Design review of a minibinder against an FCD domain-containing protein

The starting design was a 92-residue helical minibinder that lay with its first two helices against a largely helical face of an FCD domain-containing protein from Enterobacterales. All structures and binding effects here were predicted by computer, not measured in a laboratory.

Target sequence: GYGWRSLPVAKTKAALEHIFSFRMVIEPMAILEPTFNAPQEKIDEIRRELEMLLDNGIERLSPKQLQLAGYRFHETVIAFSNNPFFEISLRNVNRMRMLMDYRIMDDRSRYYAEVKDHLRLLGLIESGQRIEASYMMKQHLAVALENKKMRRISAES

Starting design: MSKRFSDELLDVIILYLGAFFMANGNDELLDRLIEYYLESDDPEVAQVDFLDYLGRKGDDDFIDDFAEFLREHSDVDEEEIETLVDFLKRNR

In silico complex, binder last:
Amino acid sequence: GYGWRSLPVAKTKAALEHIFSFRMVIEPMAILEPTFNAPQEKIDEIRRELEMLLDNGIERLSPKQLQLAGYRFHETVIAFSNNPFFEISLRNVNRMRMLMDYRIMDDRSRYYAEVKDHLRLLGLIESGQRIEASYMMKQHLAVALENKKMRRISAES
Amino acid sequence: MSKRFSDELLDVIILYLGAFFMANGNDELLDRLIEYYLESDDPEVAQVDFLDYLGRKGDDDFIDDFAEFLREHSDVDEEEIETLVDFLKRNR
Repeated sequence: GYGWRSLPVAKTKAALEHIFSFRMVIEPMAILEPTFNAPQEKIDEIRRELEMLLDNGIERLSPKQLQLAGYRFHETVIAFSNNPFFEISLRNVNRMRMLMDYRIMDDRSRYYAEVKDHLRLLGLIESGQRIEASYMMKQHLAVALENKKMRRISAES
Repeated sequence: MSKRFSDELLDVIILYLGAFFMANGNDELLDRLIEYYLESDDPEVAQVDFLDYLGRKGDDDFIDDFAEFLREHSDVDEEEIETLVDFLKRNR
């Protein structure tokens, strides 16, 4: 088949933009899926992880562990869609991101804003405000892309 | 020192290797590659160790198929591809 084999050859810069373009379509839409259901037990579980990060995890964990925590949040939310095509699609994208992202040193201070966004998103999901959560997810991803583009421009200069 | 590949070339090779595994439905090898990254604190070590593993486990046809994938989809030049193939086949 031509599907996956015909994908454009990824260059590091283009791959980043393609990945975020894809995520900005599927992650907000997953929150709006008719089968969306966020079990309270799963909400509580991921909330505990996010609160641990704010308490001391951001300062204690390795950059790899912080990156995996971010992936876990987004994969948890997309799993709430109960649509396996959303789930496998994001999981595959994240496997490719792991191959690109582990070399990059991130400023730990930005993780506080990201985790606070994740907690706010989770609160909207928990209270049933799915349209607002979907919109906030799109904005969250757009900001993350812009920040990564600014870092790449700086590194190249 | 004894570095055969620049850091940038290794990043490119590994990215295309991941894409190659995904394109061929080889989830086991892709998962193994991810495990090398998760188990190491140094990306270069993970990359080289996985390529060494692949050279020991893969057969010549698999390695040649990946080389052709690189020729078709990447900007890696032929000399670099030949160096990679020689590296992967060195224990055969």

Binder Leu15, Met22, Leu33 and Ile34 covered a hydrophobic strip formed by target Met96, Met98, Leu99 and Met100. Around it, binder Asp27 and Asp31 formed salt bridges with target Arg95, and Asp11 with target Arg103. Binder Tyr37 and Pro43 rested on target Tyr102, and the end of helix 2 made backbone hydrogen bonds to target Lys64.

Each step made two mutations in the parent sequence, the best design up to that point. Mutations always refer to the binder.

Step 1 introduced p.Leu15Phe in helix 1 and p.His73Asn in helix 4, which improved predicted affinity. Leu15 had reached only target Met100; in a shifted pose, Phe15 also met Thr12, Ala15 and Met96. Position 73 went from grazing target Arg5 and Leu7 to no lasting contact. Aromatic rings pack well against methionine, making Phe15 the likelier contributor, though it was not tested alone. Both mutations were kept.

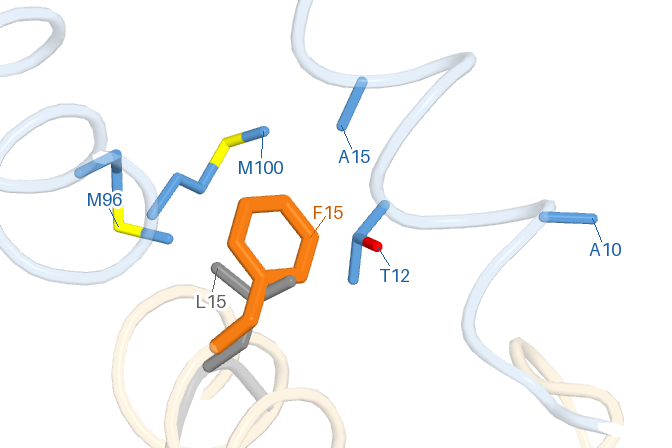
The p.Leu15Phe site, with the old side chain gray, the new one orange, and target residues including Thr12, Ala15, Met96 and Met100 blue. Dashes in these pictures mark polar contacts in a single prediction; the text goes by what most predictions agree on, which may be fewer bonds.

In step 2, the bottom line on p.Tyr16Phe in helix 1 and p.Leu33Phe in helix 2 was poorer predicted binding. Tyr16 had only brushed target Lys11, while Leu33 had sat against target Leu99. The variant could not be placed reliably, so its contacts were unknown; the ring at 33 may have fitted badly. The parent sequence stayed.

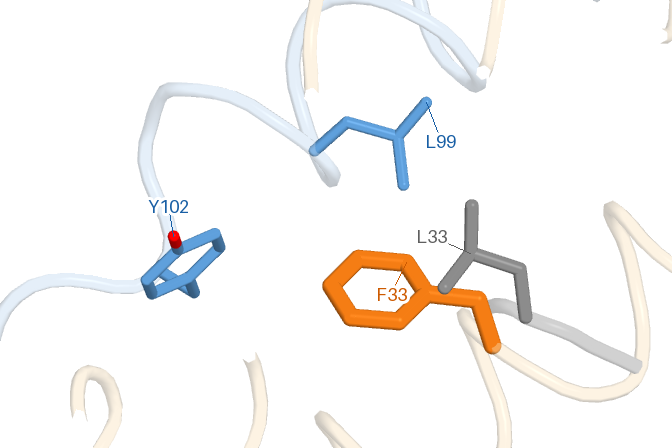
The p.Leu33Phe site with target Leu99 and Tyr102.

With step 3's p.Val12Leu in helix 1 and p.Leu30Glu in helix 2, binding was expected to fall sharply. Val12 had touched target Pro8, and Leu30 target Arg95. No dependable pose emerged. Glutamate can pair with arginine, but here it may have traded useful nonpolar packing for excess charge beside binder Asp27 and Asp31. Both were dropped.

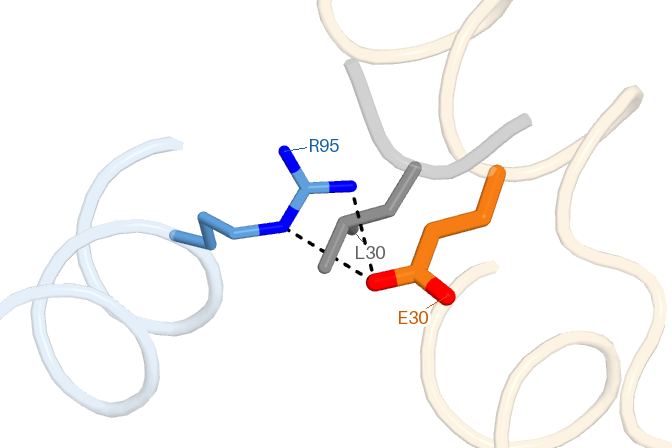
The p.Leu30Glu site with target Arg95.

Against the parent sequence, step 4's p.Glu8Tyr in helix 1 and p.Leu33Asn likely lost heavily on binding. Glu8 had lain against target Val9, and Leu33 against target Leu99; the variant's position was again uncertain. Small, polar asparagine would be a poor cover for leucine, although the tyrosine could have shared the blame. Neither was retained.

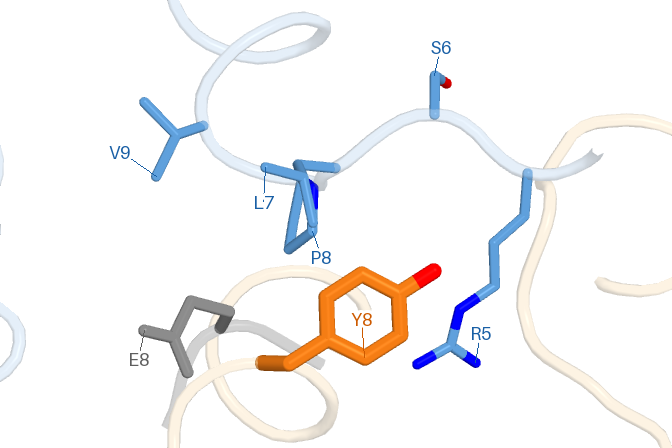
The p.Glu8Tyr site with target Arg5 through Val9.

Step 5 made p.Tyr37Val and p.Leu38Met at the end of helix 2, raising predicted affinity. Val37 kept the backbone hydrogen bond to target Lys64 and the packing on Tyr102, but gave up Leu99 and a backbone bond to Tyr102. Met38 extended leucine's contact with target Leu68 to Met98 and Tyr102. Binder Gln47 also reached Tyr102, while Asp75 lost a salt bridge to target Lys11. A smaller residue beside a flexible one perhaps let this corner settle better. The pair was carried forward.

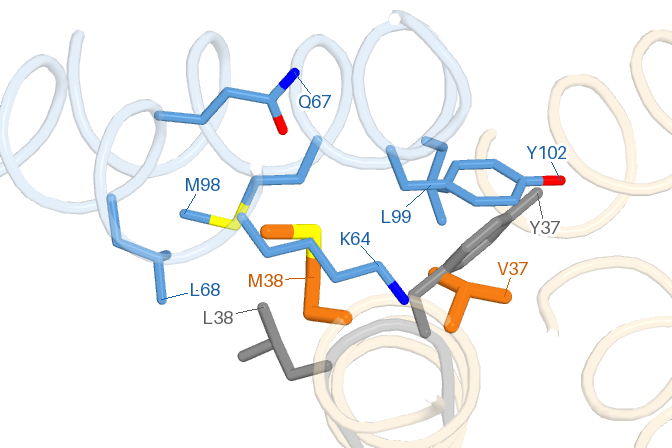
The p.Tyr37Val and p.Leu38Met sites with target Lys64, Leu68, Met98 and Tyr102.

Step 6, p.Phe15Gln with p.Val37Pro, gave much poorer predicted binding. The pose moved, and Gln15 touched only target Val9, abandoning both methionines. Pro37 still met target Tyr102 but lost the bond to Lys64. Either a polar group at the hydrophobic strip or a helix-distorting proline could explain the loss. Both were discarded.

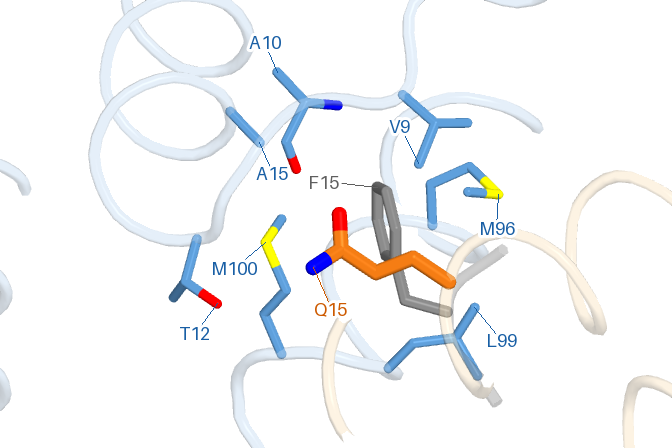
The p.Phe15Gln site with target Val9, Thr12, Ala15, Met96 and Met100.

Once step 7 placed p.Ile34Val and p.Val37Ile in helix 2, binding was expected to decrease. Val34 still contacted target Arg95, Met98 and Leu99, and Ile37 kept Lys64 and Tyr102. Binder Asp11 gained a hydrogen bond to Tyr102, but Met38 lost that ring and binder Asn73 lost a backbone bond to target Lys11. The mutated residues' own contacts did not explain the result, and the parent sequence stood.

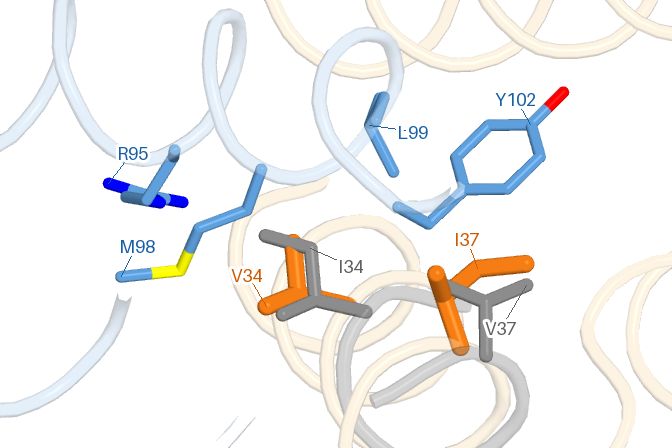
The p.Ile34Val and p.Val37Ile sites with target Arg95, Met98, Leu99 and Tyr102.

In step 8, p.Ala19Leu and p.Met22Leu in helix 1 likely beat the parent sequence on binding. Leu19 packed against target Met96, which alanine had scarcely reached, and Leu22 retained methionine's partners, target Asn92 and Met96. Snugger nonpolar packing around Met96 may have outweighed contacts lost elsewhere, including binder Phe15 with target Thr12 and Met38 with target Leu68. Both were adopted.

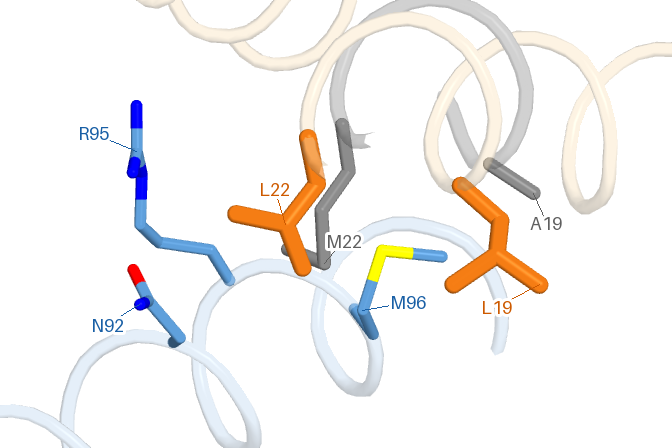
The p.Ala19Leu and p.Met22Leu sites with target Asn92, Arg95 and Met96.

Step 9 tried p.Pro43Ala in helix 3 and p.Phe62Tyr in helix 4, leaving predicted affinity about where it was. Ala43 kept proline's contact with target Tyr102 and added Arg103, while neither ring at 62 engaged the target consistently. Proline seemed dispensable, but the parent sequence remained.

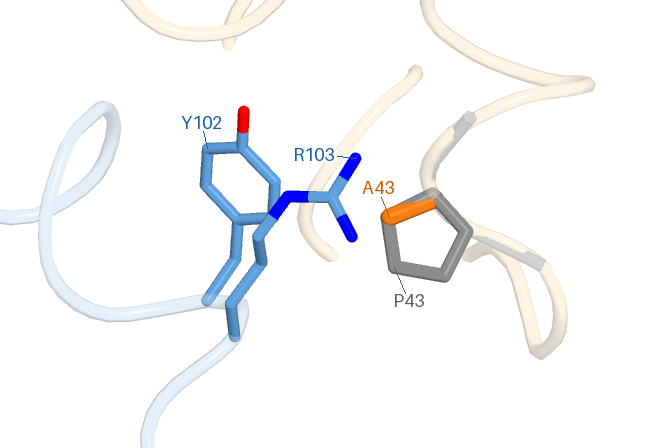
The p.Pro43Ala site with target Tyr102 and Arg103.

For step 10, p.Pro43Met and p.Glu44Phe in helix 3, predicted binding was essentially unaffected. Met43 also rested on target Tyr102. Phe44 forfeited glutamate's salt bridge to target Arg103 and found no stable partner. That bridge may have mattered little, or new contacts from binder Val37 and Met38 to target Leu99 and Leu68 may have compensated. Neither mutation was kept.

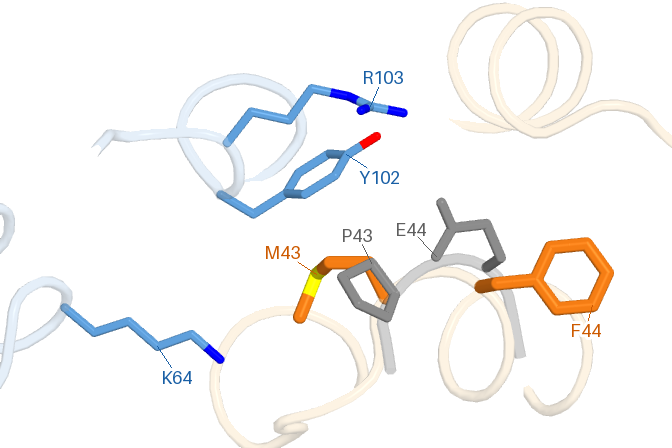
The p.Pro43Met and p.Glu44Phe sites with target Lys64, Tyr102 and Arg103.

With p.Leu9Ile and p.Leu19Ala in helix 1, step 11 was expected to bind about level with the parent sequence. Position 9 lost a faint contact with target Pro8, and Ala19 left target Met96 for Trp4. Tolerance of this reversion hinted that Leu22 had mattered more than Leu19 in step 8, though the second mutation clouded the comparison. The parent sequence was unchanged.

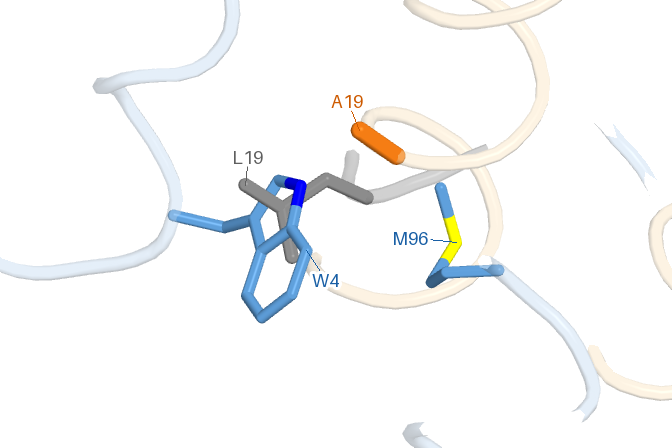
The p.Leu19Ala site with target Trp4 and Met96.

Step 12's p.Asp11Tyr in helix 1 and p.Leu33Lys likely lost on binding by a wide margin. Tyr11 exchanged the salt bridge to target Arg103 for packing on Thr12, Met100, Tyr102 and Arg152. Lys33 still touched target Leu99, but brought a charge to a nonpolar surface. Binder Val37 and Gln47 both lost target Tyr102. The charge or the ring's bulk may have outweighed the added packing, and both were rejected.

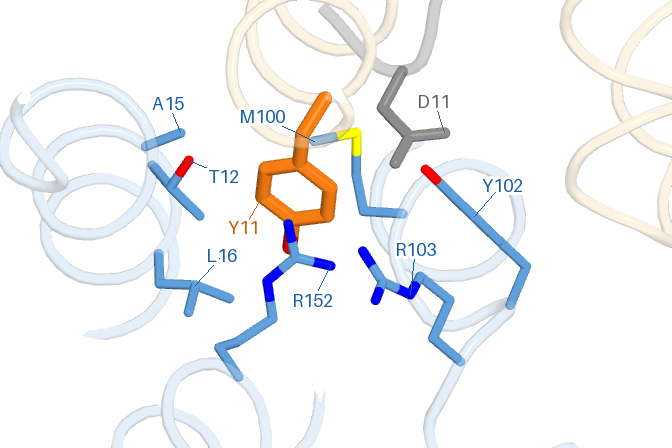
The p.Asp11Tyr site with target Thr12, Met100, Tyr102, Arg103 and Arg152.

Step 13 put p.Glu8Asp and p.Phe15Val in helix 1, with little change in predicted affinity. Val15 held target Met100 but lost Ala15 and Met96. Asp8 left target Pro8 and hydrogen-bonded to Lys11 and Thr12, though close to the like charge of Glu156. Those bonds, plus new packing of binder Ile14 on target Leu99 and Leu30 on target Met96, possibly offset the missing ring. The pair was not taken forward.

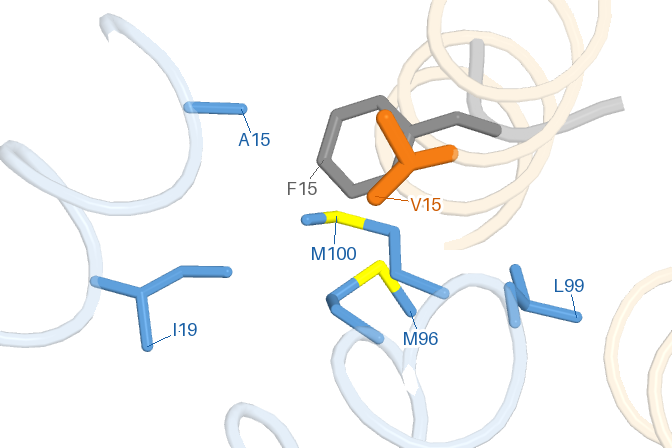
The p.Phe15Val site with target Ala15, Met96, Leu99 and Met100.

In step 14, p.Asp7Asn and p.Leu22Ala in helix 1 came to far poorer predicted binding. Position 7 only skimmed target Arg103 before and after, whereas Ala22 lost leucine's hold on target Asn92 and Met96. The shortened side chain was the more plausible cause, although removing a negative charge could have contributed. Both were set aside.

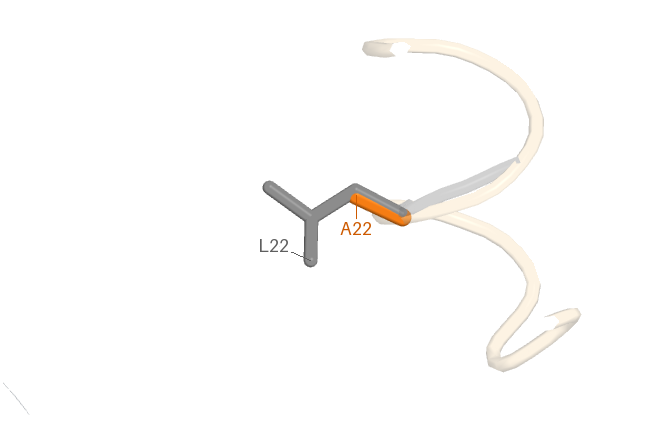
The p.Leu22Ala site, with the old binder laid onto the new pose and no target residue near enough to draw.

Once step 15 brought in p.Asp11Ser in helix 1 and p.Gln47Glu in helix 3, binding was expected to increase. Ser11 surrendered the salt bridge to target Arg103, remaining only marginally in contact. Glu47 formed its own bridge to Arg103, kept glutamine's hydrogen bond to target Tyr102 and packed against the ring. Binder Ile14 also reached Tyr102, and Met38 regained target Leu68. The acid was perhaps better placed at 47, where it served two partners. Both were kept.

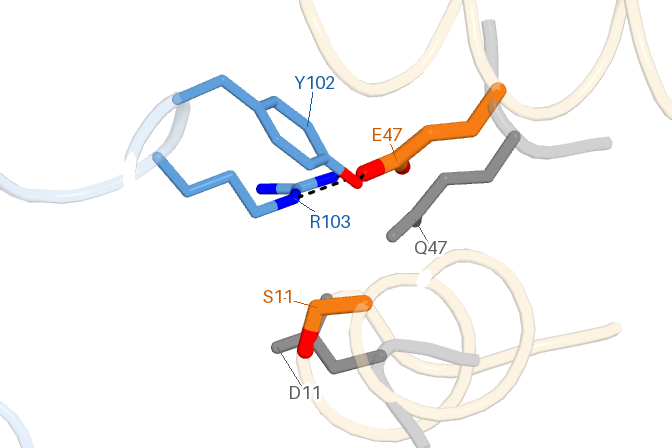
The p.Asp11Ser and p.Gln47Glu sites with target Tyr102 and Arg103.

The best design combined steps 1, 5, 8 and 15. It was predicted to bind far better than the starting design, with a confidently modelled interface.

Final design: MSKRFSDELLSVIIFYLGLFFLANGNDELLDRLIEYVMESDDPEVAEVDFLDYLGRKGDDDFIDDFAEFLRENSDVDEEEIETLVDFLKRNR

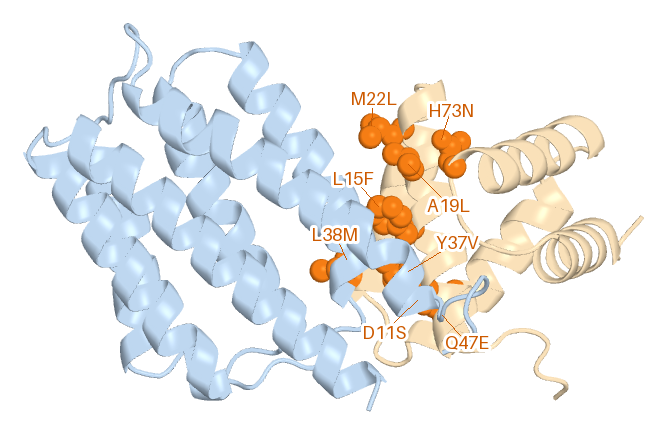
The final complex, with the target pale blue, the binder pale orange and side chains that differ from the start as orange spheres.

With the caution that every mutation was tested in a pair, the predictions favored a hydrophobic center ringed by acids. Target Met96, Met98, Leu99 and Met100 were best covered by binder Phe15, Leu22, Leu33 and Ile34, with Val37 and Met38 facing target Tyr102, Lys64 and Leu68. Binder Asp27 and Asp31, never varied, paired with target Arg95 beside nonpolar Leu30, while Glu47 engaged target Tyr102 and Arg103, with a small serine at 11. Binder positions 19 and 43 looked tolerant, and 15 accepted valine alongside Asp8. The predictions argued against replacing binder Leu33, shrinking 22 to alanine, putting polar or charged side chains at 15 or 30, and placing proline at 37 or tyrosine at 11.